The target was a bacterial 5-formyltetrahydrofolate cyclo-ligase.

Target sequence: MCSKKEECRKNCLARRARLSPFQRKKKSEEICQKILNLPYWQRAKRVMLYVTYRNEVDTILLIQEALKTGKILILPKVEKKEIVPYRINSFPEDVAPGYKSILEPIAYRSQPWTGDMDIIIIPGCAFDFQGNRLGYGLGCYDRFLKKINPSVLKIGLTYEVCLVSCLPVEAYDETVDIIVTEKQVIKIKKHLS

Starting minibinder sequence: MSKLERLFDAETRMTARDVMEEAKKQYGENATAAQAIKLVFRYFKDGAERERYSRALLVLFSE

In silico complex, binder last:
């Protein structure tokens, strides 16, 4: 029998799959506009984004805005089952299909990023109102988030239909600081300590 | 079977109906196909997608 996590993952992915391409484009634009209006985003100089896979919230508008406004843009590449951050200077020129056909930085056109970052934008199958995140089951983001500076602002993007009241959690799961949906921006107050 | 069903797959039909409903929200219940097609061009940048959804909208508004 699948765990409570696996059942929740299946349910949220099914809800997400029912959104039409237009609904995803419209909701993703609304989410991106909310991000662009955050003072945290406006002040950030170094941002890590994900490149959209399948039905995820589309980050193309954030990628384009970051490059247009001169931010340092960092994208993930999966190497040896771990996320390795790379700085890129141009999109889509500096990316190519990699792990699971997800667009990743081209190693010889980009450089590994070893510096700090201000913001990381994080994907997931589901989020809850406590900042818990349910990923796709590989743990790559959970391990990566443990390694980065705790002061990095962690922002989860999800469609409202994948925001749930309570996710099953492990003591070792990393939480996000802000969740943004097409309907709302949720700041997680317990991370203030 | 409707003309929309004969000419377009389920995903294209679903998208066209959602665009039509959004056009009605933005422009009123008497929204035109042209106004709906503007939404297609705003949200989709791929030429093949623009053509396909626009053609579906023209059929949808004629029904």
């Amino acid at each position: 029998m699948c765990s409570k996590k696996e059942e929740c993952r299946k349910n949220c992915l099914a809800r997400r799959a029912r959104l039409s391409p237009f609904q995803r484009k419209k909701k993703s634009e609304e989410i991106c506009q909310k991000i662009l209006n955050l003072p945290y985003w406006q002040r950030a100089k170094r941002v890590m984004l994900y490149v959209t896979y399948r039905n995820e919230v589309d980050t193309i508008l954030l990628i384009q805005e970051a490059l247009k406004t001169g931010k340092i843009l960092i994208l993930p590449k999966v190497e040896k089952k771990e996320i390795v951050p790379y700085r890129i200077n141009s999109f889509p020129e500096d990316v190519a299909p990699g792990y699971k056909s997800i667009l990743e930085p081209i190693a010889y056109r980009s450089q590994p990023w070893t510096g700090d970052m201000d913001i990381i934008i994080i994907p997931g199958c589901a989020f809850d109102f406590q900042g818990n995140r349910l990923g796709y089951g590989l743990g790559c983001y959970d391990r990566f988030l443990k390694k980065i500076n705790p002061s990095v602002l962690k922002i989860g993007l999800t469609y409202e239909v994948c925001l749930v009241s309570c996710l099953p959690v492990e003591a070792y799961d990393e939480t996000v600081d802000i969740i943004v949906t097409e309907k709302q921006v949720i700041k997680i107050k317990k991370h203030l300590s | 079977m409707s003309k929309l069903e004969r000419l377009f797959d389920a995903e294209t039909r679903m998208t066209a109906r959602d665009v039509m409903e959004e056009a009605k929200k933005q422009y009123g219940e008497n929204a035109t196909a042209a106004q709906a097609i503007k939404l297609v061009f705003r949200y989709f940048k791929d030429g093949a997608e623009r053509e396909r959804y626009s053609r579906a909208l023209l059929v949808l508004f004629s029904e």

All structures, and the effects of all substitutions, were computed rather than measured.

The first design introduced Met14Glu, Asp18Leu, Glu22Leu and Tyr53Gly into the starting binder, the initial template. Predicted binding was far weaker, and no binding mode was reliably modelled. On the binder's second helix, Asp18 had hydrogen-bonded to target Ser20 and Glu22 had formed a salt bridge with target Lys26. Leucine side chains can do neither, a plausible cause, although the other substitutions may have contributed.

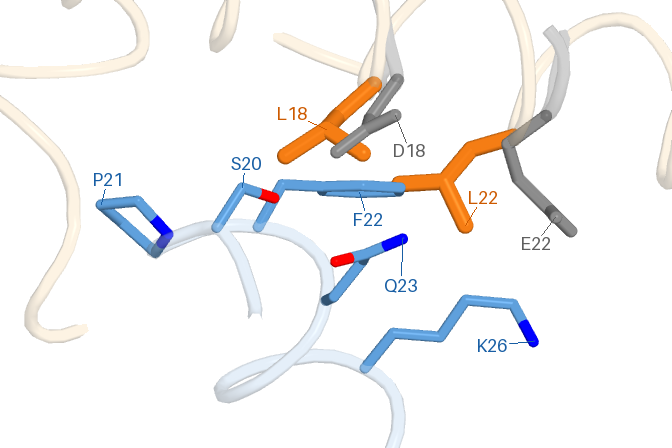
Asp18Leu and Glu22Leu overlaid on the template's pose near target Ser20, Phe22 and Lys26, with old side chains gray, new ones orange and target residues blue. The close-ups each come from a single predicted structure, whose polar contacts are dashed; a bond that most other predictions lack is treated as absent in the text.

Glu11Arg, Glu22Gln, Arg42Asp and Tyr43Lys together were predicted to destabilize the complex severely, leaving the binder's placement uncertain. On its third helix, Arg42 had formed a salt bridge and Tyr43 a hydrogen bond with target Glu29. Aspartate would be expected to repel that glutamate, while lysine at 43 would put a positive charge near target Lys25 and Lys26.

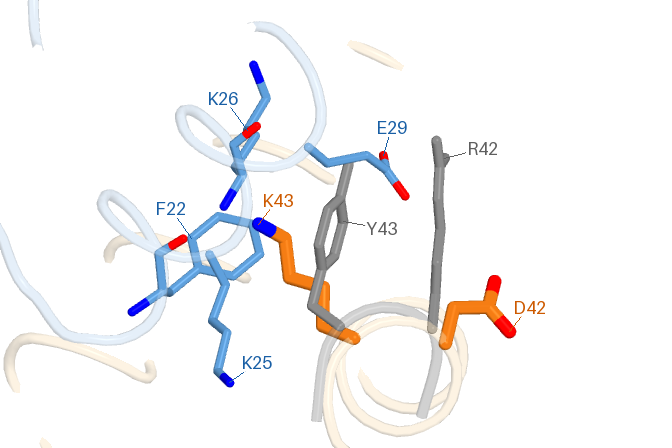
Tyr43Lys and Arg42Asp overlaid on the template's pose beside target Phe22, Lys25, Lys26 and Glu29.

With Asp18Glu, Glu22Arg, Arg42Leu and Tyr43Ala, the modelled interface deteriorated sharply and no dependable pose emerged. Neither salt bridge, to target Lys26 or Glu29, could form with these replacements. Alanine also lacked the ring with which binder Tyr43 had covered target Phe22 and the neighboring lysines. Any of these losses could have mattered.

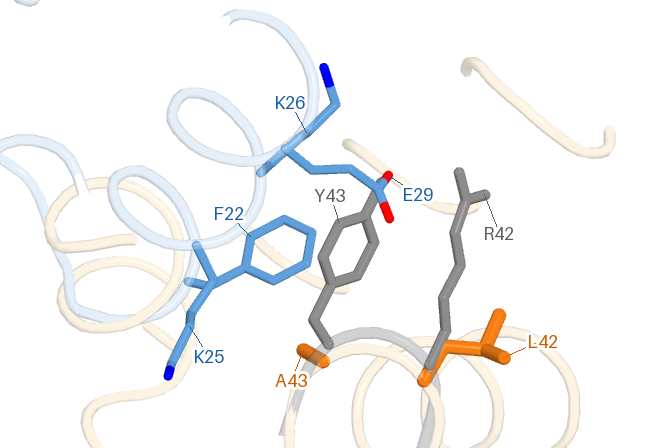
Tyr43Ala and Arg42Leu superposed on the template's pose near target Phe22, Lys25, Lys26 and Glu29.

The next design paired Glu22Phe with Arg42Asn and was predicted to be very harmful. Its orientation on the target was unresolved. Both substitutions removed a charge that had complemented the target, suggesting that an extra aromatic ring near target Phe22 could not make up for the two salt bridges.

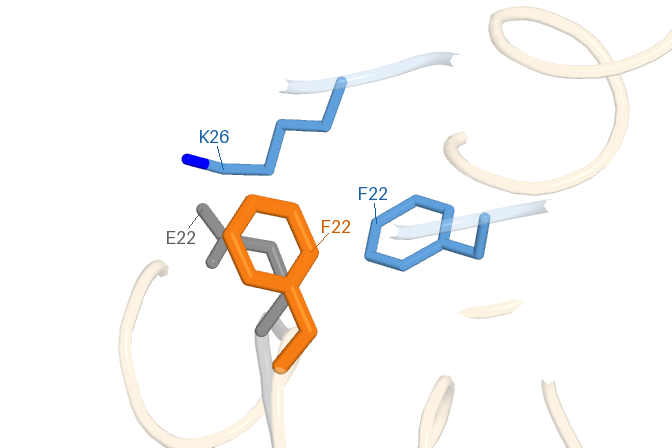
Binder Glu22Phe overlaid on the template's pose beside target Phe22 and Lys26.

Val19Ala, on the second helix, was predicted to stabilize the complex. Alanine still touched target Phe22, and binder Asp18 and Leu39 now reached that residue too, although the hydrogen bond from binder Tyr43 to target Glu29 was lost. The smaller side chain probably let the phenyl ring settle further between the binder's helices. This design became the template.

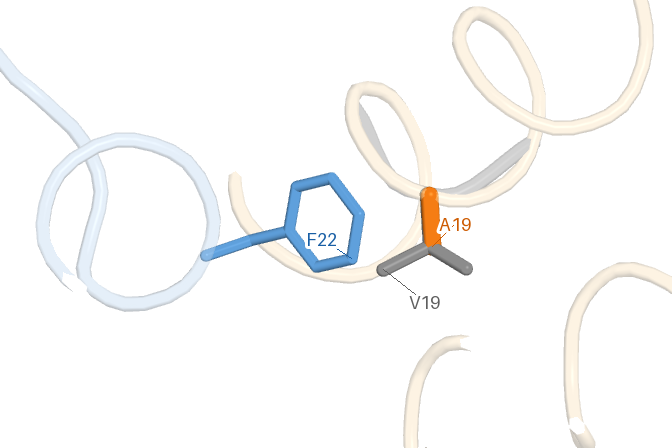
Val19Ala next to target Phe22.

Predicted binding became much weaker with Thr15Arg alone, and the binder could not be placed with confidence. Threonine had rested against target Phe22, one helical turn from binder Ala19. A long, charged side chain was probably a poor fit beside that nonpolar ring, on a target stretch already rich in basic residues.

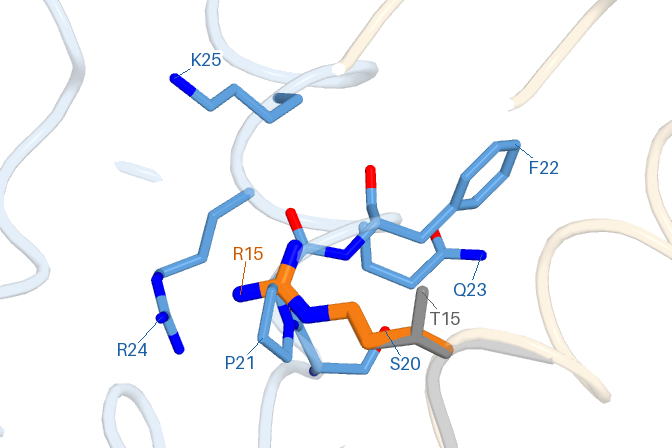
Thr15Arg overlaid on the template's pose near target Ser20 through Lys25.

Combining Glu11Asn and Thr15Gln also caused a large deterioration of the modelled interface, with no reliable pose. Binder Glu11 had lain against target Pro21, and Thr15 against target Phe22. Glutamine is neutral but longer than threonine, so the result was consistent with limited room at position 15, though Glu11Asn may have shared responsibility.

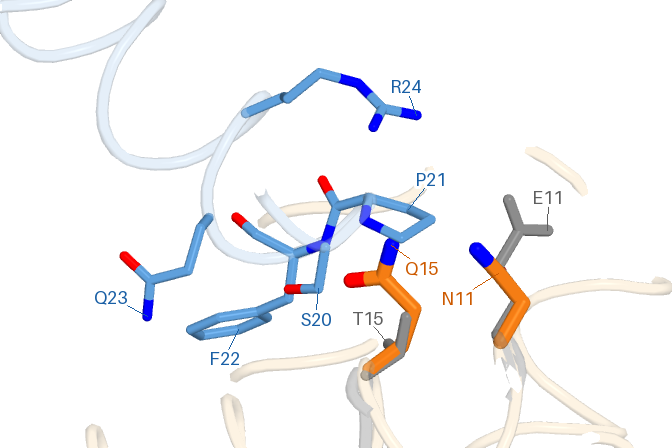
Glu11Asn and Thr15Gln superposed on the template's pose near target Ser20 through Arg24.

Leu39Ile with Phe44Val was predicted to be strongly destabilizing, and the docking became uncertain. Binder Leu39 had contacted target Phe22, while Phe44, in the loop after the third helix, had spanned target Pro21, Phe22 and Lys25. Both replacements were hydrophobic, so shape and reach were the likely problem: valine offers much less surface than phenylalanine, and isoleucine branches closer to the backbone than leucine.

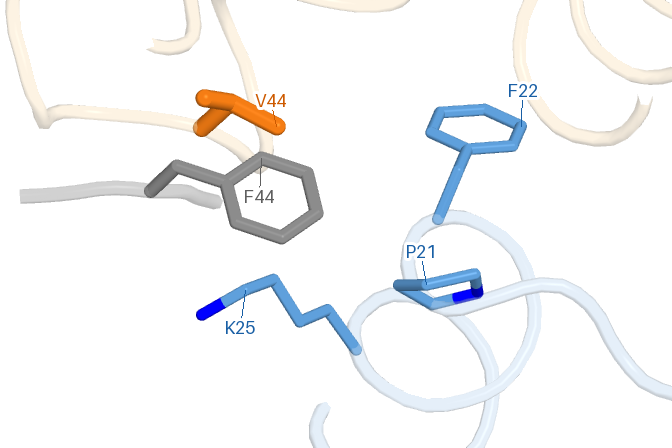
Phe44Val beside target Pro21, Phe22 and Lys25.

A design carrying Ala19Val, Arg42Lys, Tyr43Phe and Gly47Pro had weaker predicted binding. Binder Lys42 preserved the salt bridge to target Glu29, Phe43 kept the tyrosine's contacts, and position 47 remained without a lasting target contact. However, binder Thr15 and Leu39 no longer touched target Phe22. This fitted the idea that valine at 19 held the ring away, although the substitutions were not separated.

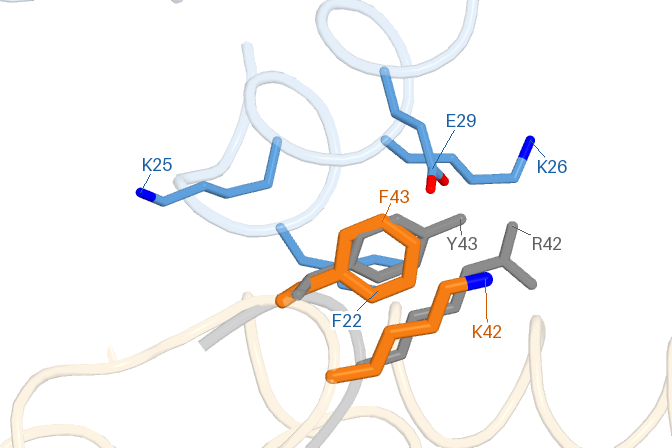
Tyr43Phe and Arg42Lys near target Phe22, Lys25, Lys26 and Glu29.

Tyr53Leu, on the fourth helix, was predicted to be highly harmful. Tyrosine had only grazed target Pro21, and leucine made no persistent contact with the target. So small a change in contacts did not explain so large an effect. The tyrosine may have helped position the binder's own interface residues.

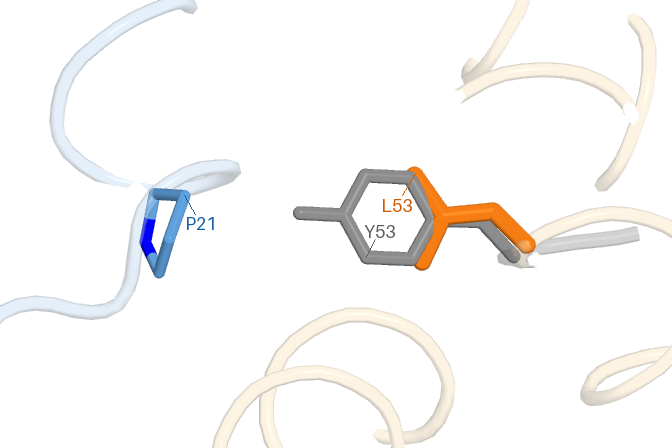
Tyr53Leu near target Pro21.

The modelled interface improved with Thr15Val and Met20Arg. Binder Val15 retained the contact with target Phe22 and added one with target Pro21, whereas binder position 20 had no stable target contact before or after. Valine matches threonine's compact, branched shape but has a methyl in place of the hydroxyl, which should suit these nonpolar rings. It was therefore the likelier contributor, though it was not tested alone. Both substitutions entered the template.

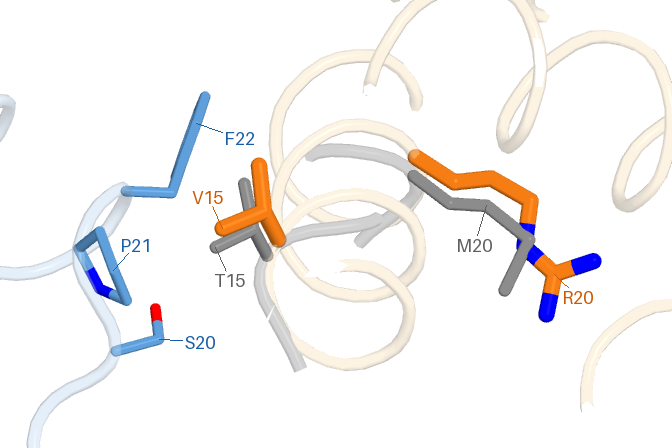
Thr15Val and Met20Arg in the binder, with target Ser20, Pro21 and Phe22.

Met14Tyr, Arg42Asn, Tyr43Glu and Tyr53Leu gave far weaker predicted binding and no well-defined pose. Asparagine could not maintain the salt bridge to target Glu29, and glutamate at 43 replaced a broad aromatic surface with a negative charge near that same residue. Because Tyr53Leu had been very unfavorable alone, the effects of the others could not be judged.

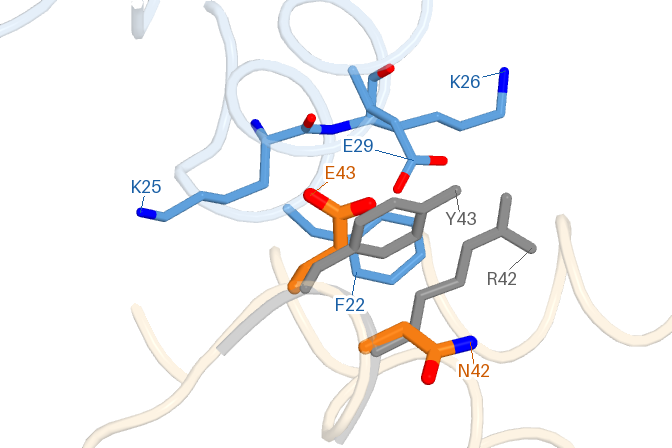
Tyr43Glu and Arg42Asn overlaid on the template's pose beside target Phe22, Lys25, Lys26 and Glu29.

Arg6Glu, Arg13Lys, Tyr43Phe and Val59Tyr were together predicted to be harmful. Binder Phe43 touched target Phe22, Lys25, Lys26 and Glu29, as tyrosine had, and the other positions did not consistently reach the target in either form. The contacts thus left the decline unexplained. The missing hydroxyl or changes within the binder could have been responsible.

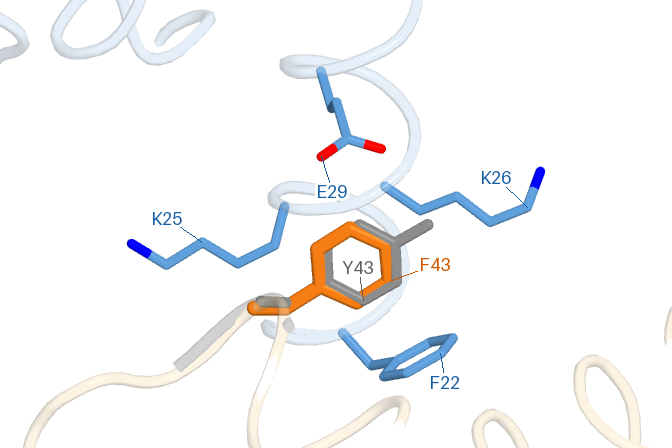
Tyr43Phe against target Phe22, Lys25, Lys26 and Glu29.

Predicted binding was stronger with Met14Gln, Leu39Phe, Lys45Ser and Ser62Ala. Binder Gln14 kept methionine's contact with target Ser20, Phe39 kept leucine's with target Phe22, and positions 45 and 62 stayed clear of the target. With the contact partners unchanged, the cause was uncertain. Glutamine may have suited the polar serine, phenylalanine may have offered more aromatic surface, and removing binder Lys45 may have eased repulsion from this basic patch. All four were carried into the template.

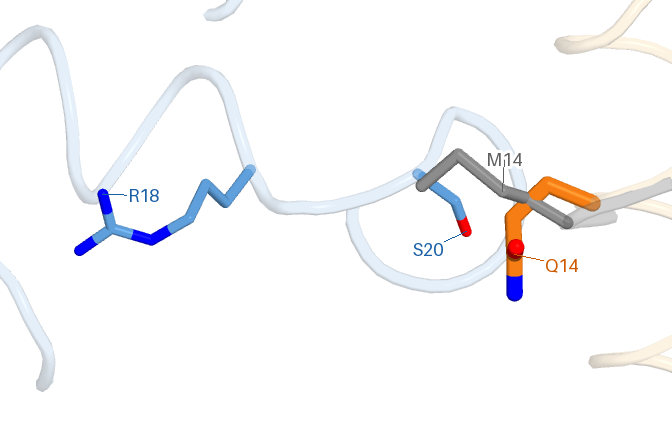
Met14Gln beside target Arg18 and Ser20.

The combination of Glu11Lys, Val15Glu, Phe39Tyr and Phe44His was predicted to destabilize the complex greatly, and no trustworthy arrangement was obtained. All four binder positions had touched target Pro21, Phe22 or both. Putting charged or more polar groups at 15, 39 and 44 probably spoiled the hydrophobic enclosure of those rings, while Glu11Lys added positive charge near a basic surface.

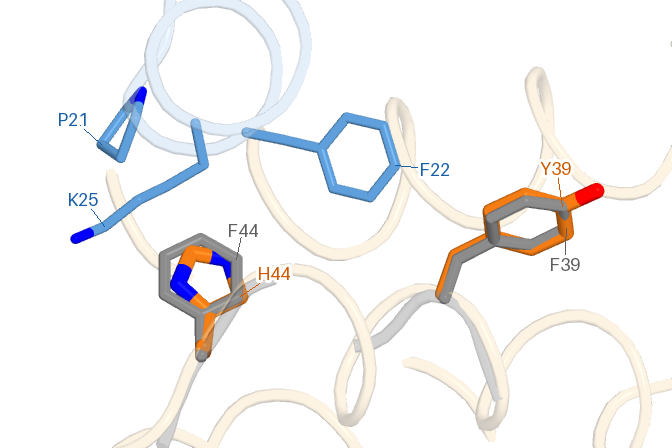
Phe44His and Phe39Tyr overlaid on the template's pose near target Pro21, Phe22 and Lys25.

Leu4Phe, on the first helix, was predicted to be harmless, leaving the interface about as good as before. Neither side chain made a sustained contact with the target, consistent with the lack of effect. The template was retained.

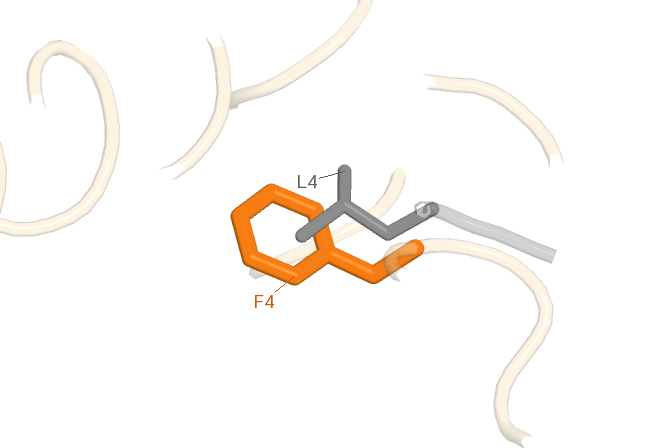
Leu4Phe, with no target residue close enough to be drawn.

The best design overall carried Met14Gln, Thr15Val, Val19Ala, Met20Arg, Leu39Phe, Lys45Ser and Ser62Ala. Its interface was modelled with confidence, and its predicted binding was far stronger than that of the starting binder.

Final sequence: MSKLERLFDAETRQVARDAREEAKKQYGENATAAQAIKFVFRYFSDGAERERYSRALLVLFAE

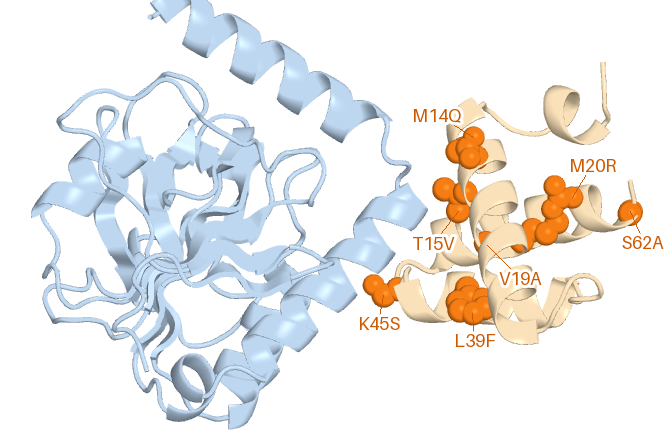
The whole final complex, with the target pale blue, the binder pale orange and side chains that differ from the start as orange spheres.

Overall, the predictions favored a close, largely hydrophobic enclosure of target Pro21 and Phe22. On the binder, this meant a small residue at 19 (alanine), a compact nonpolar one at 15 (valine), and aromatic rings at 39, 43 and 44 (phenylalanine, tyrosine and phenylalanine). Tyr53 was also favored over leucine despite its marginal contact. Around this center, the best design placed Glu11 against target Pro21, Gln14 and a hydrogen-bonding Asp18 at target Ser20, an acidic Glu22 opposite target Lys26, and a basic Arg42 opposite target Glu29. Binder Lys25 remained close to target Lys26, a like-charge pairing that went untested.

The predictions disfavored long polar or charged side chains at 15, valine's extra bulk at 19, loss of the rings at 43, 44 or 53, and removal or reversal of the salt-bridging charges. Only the preferences at 19 and 53 and the rejection of arginine at 15 rested on single substitutions, and the rest were inferred from combined changes.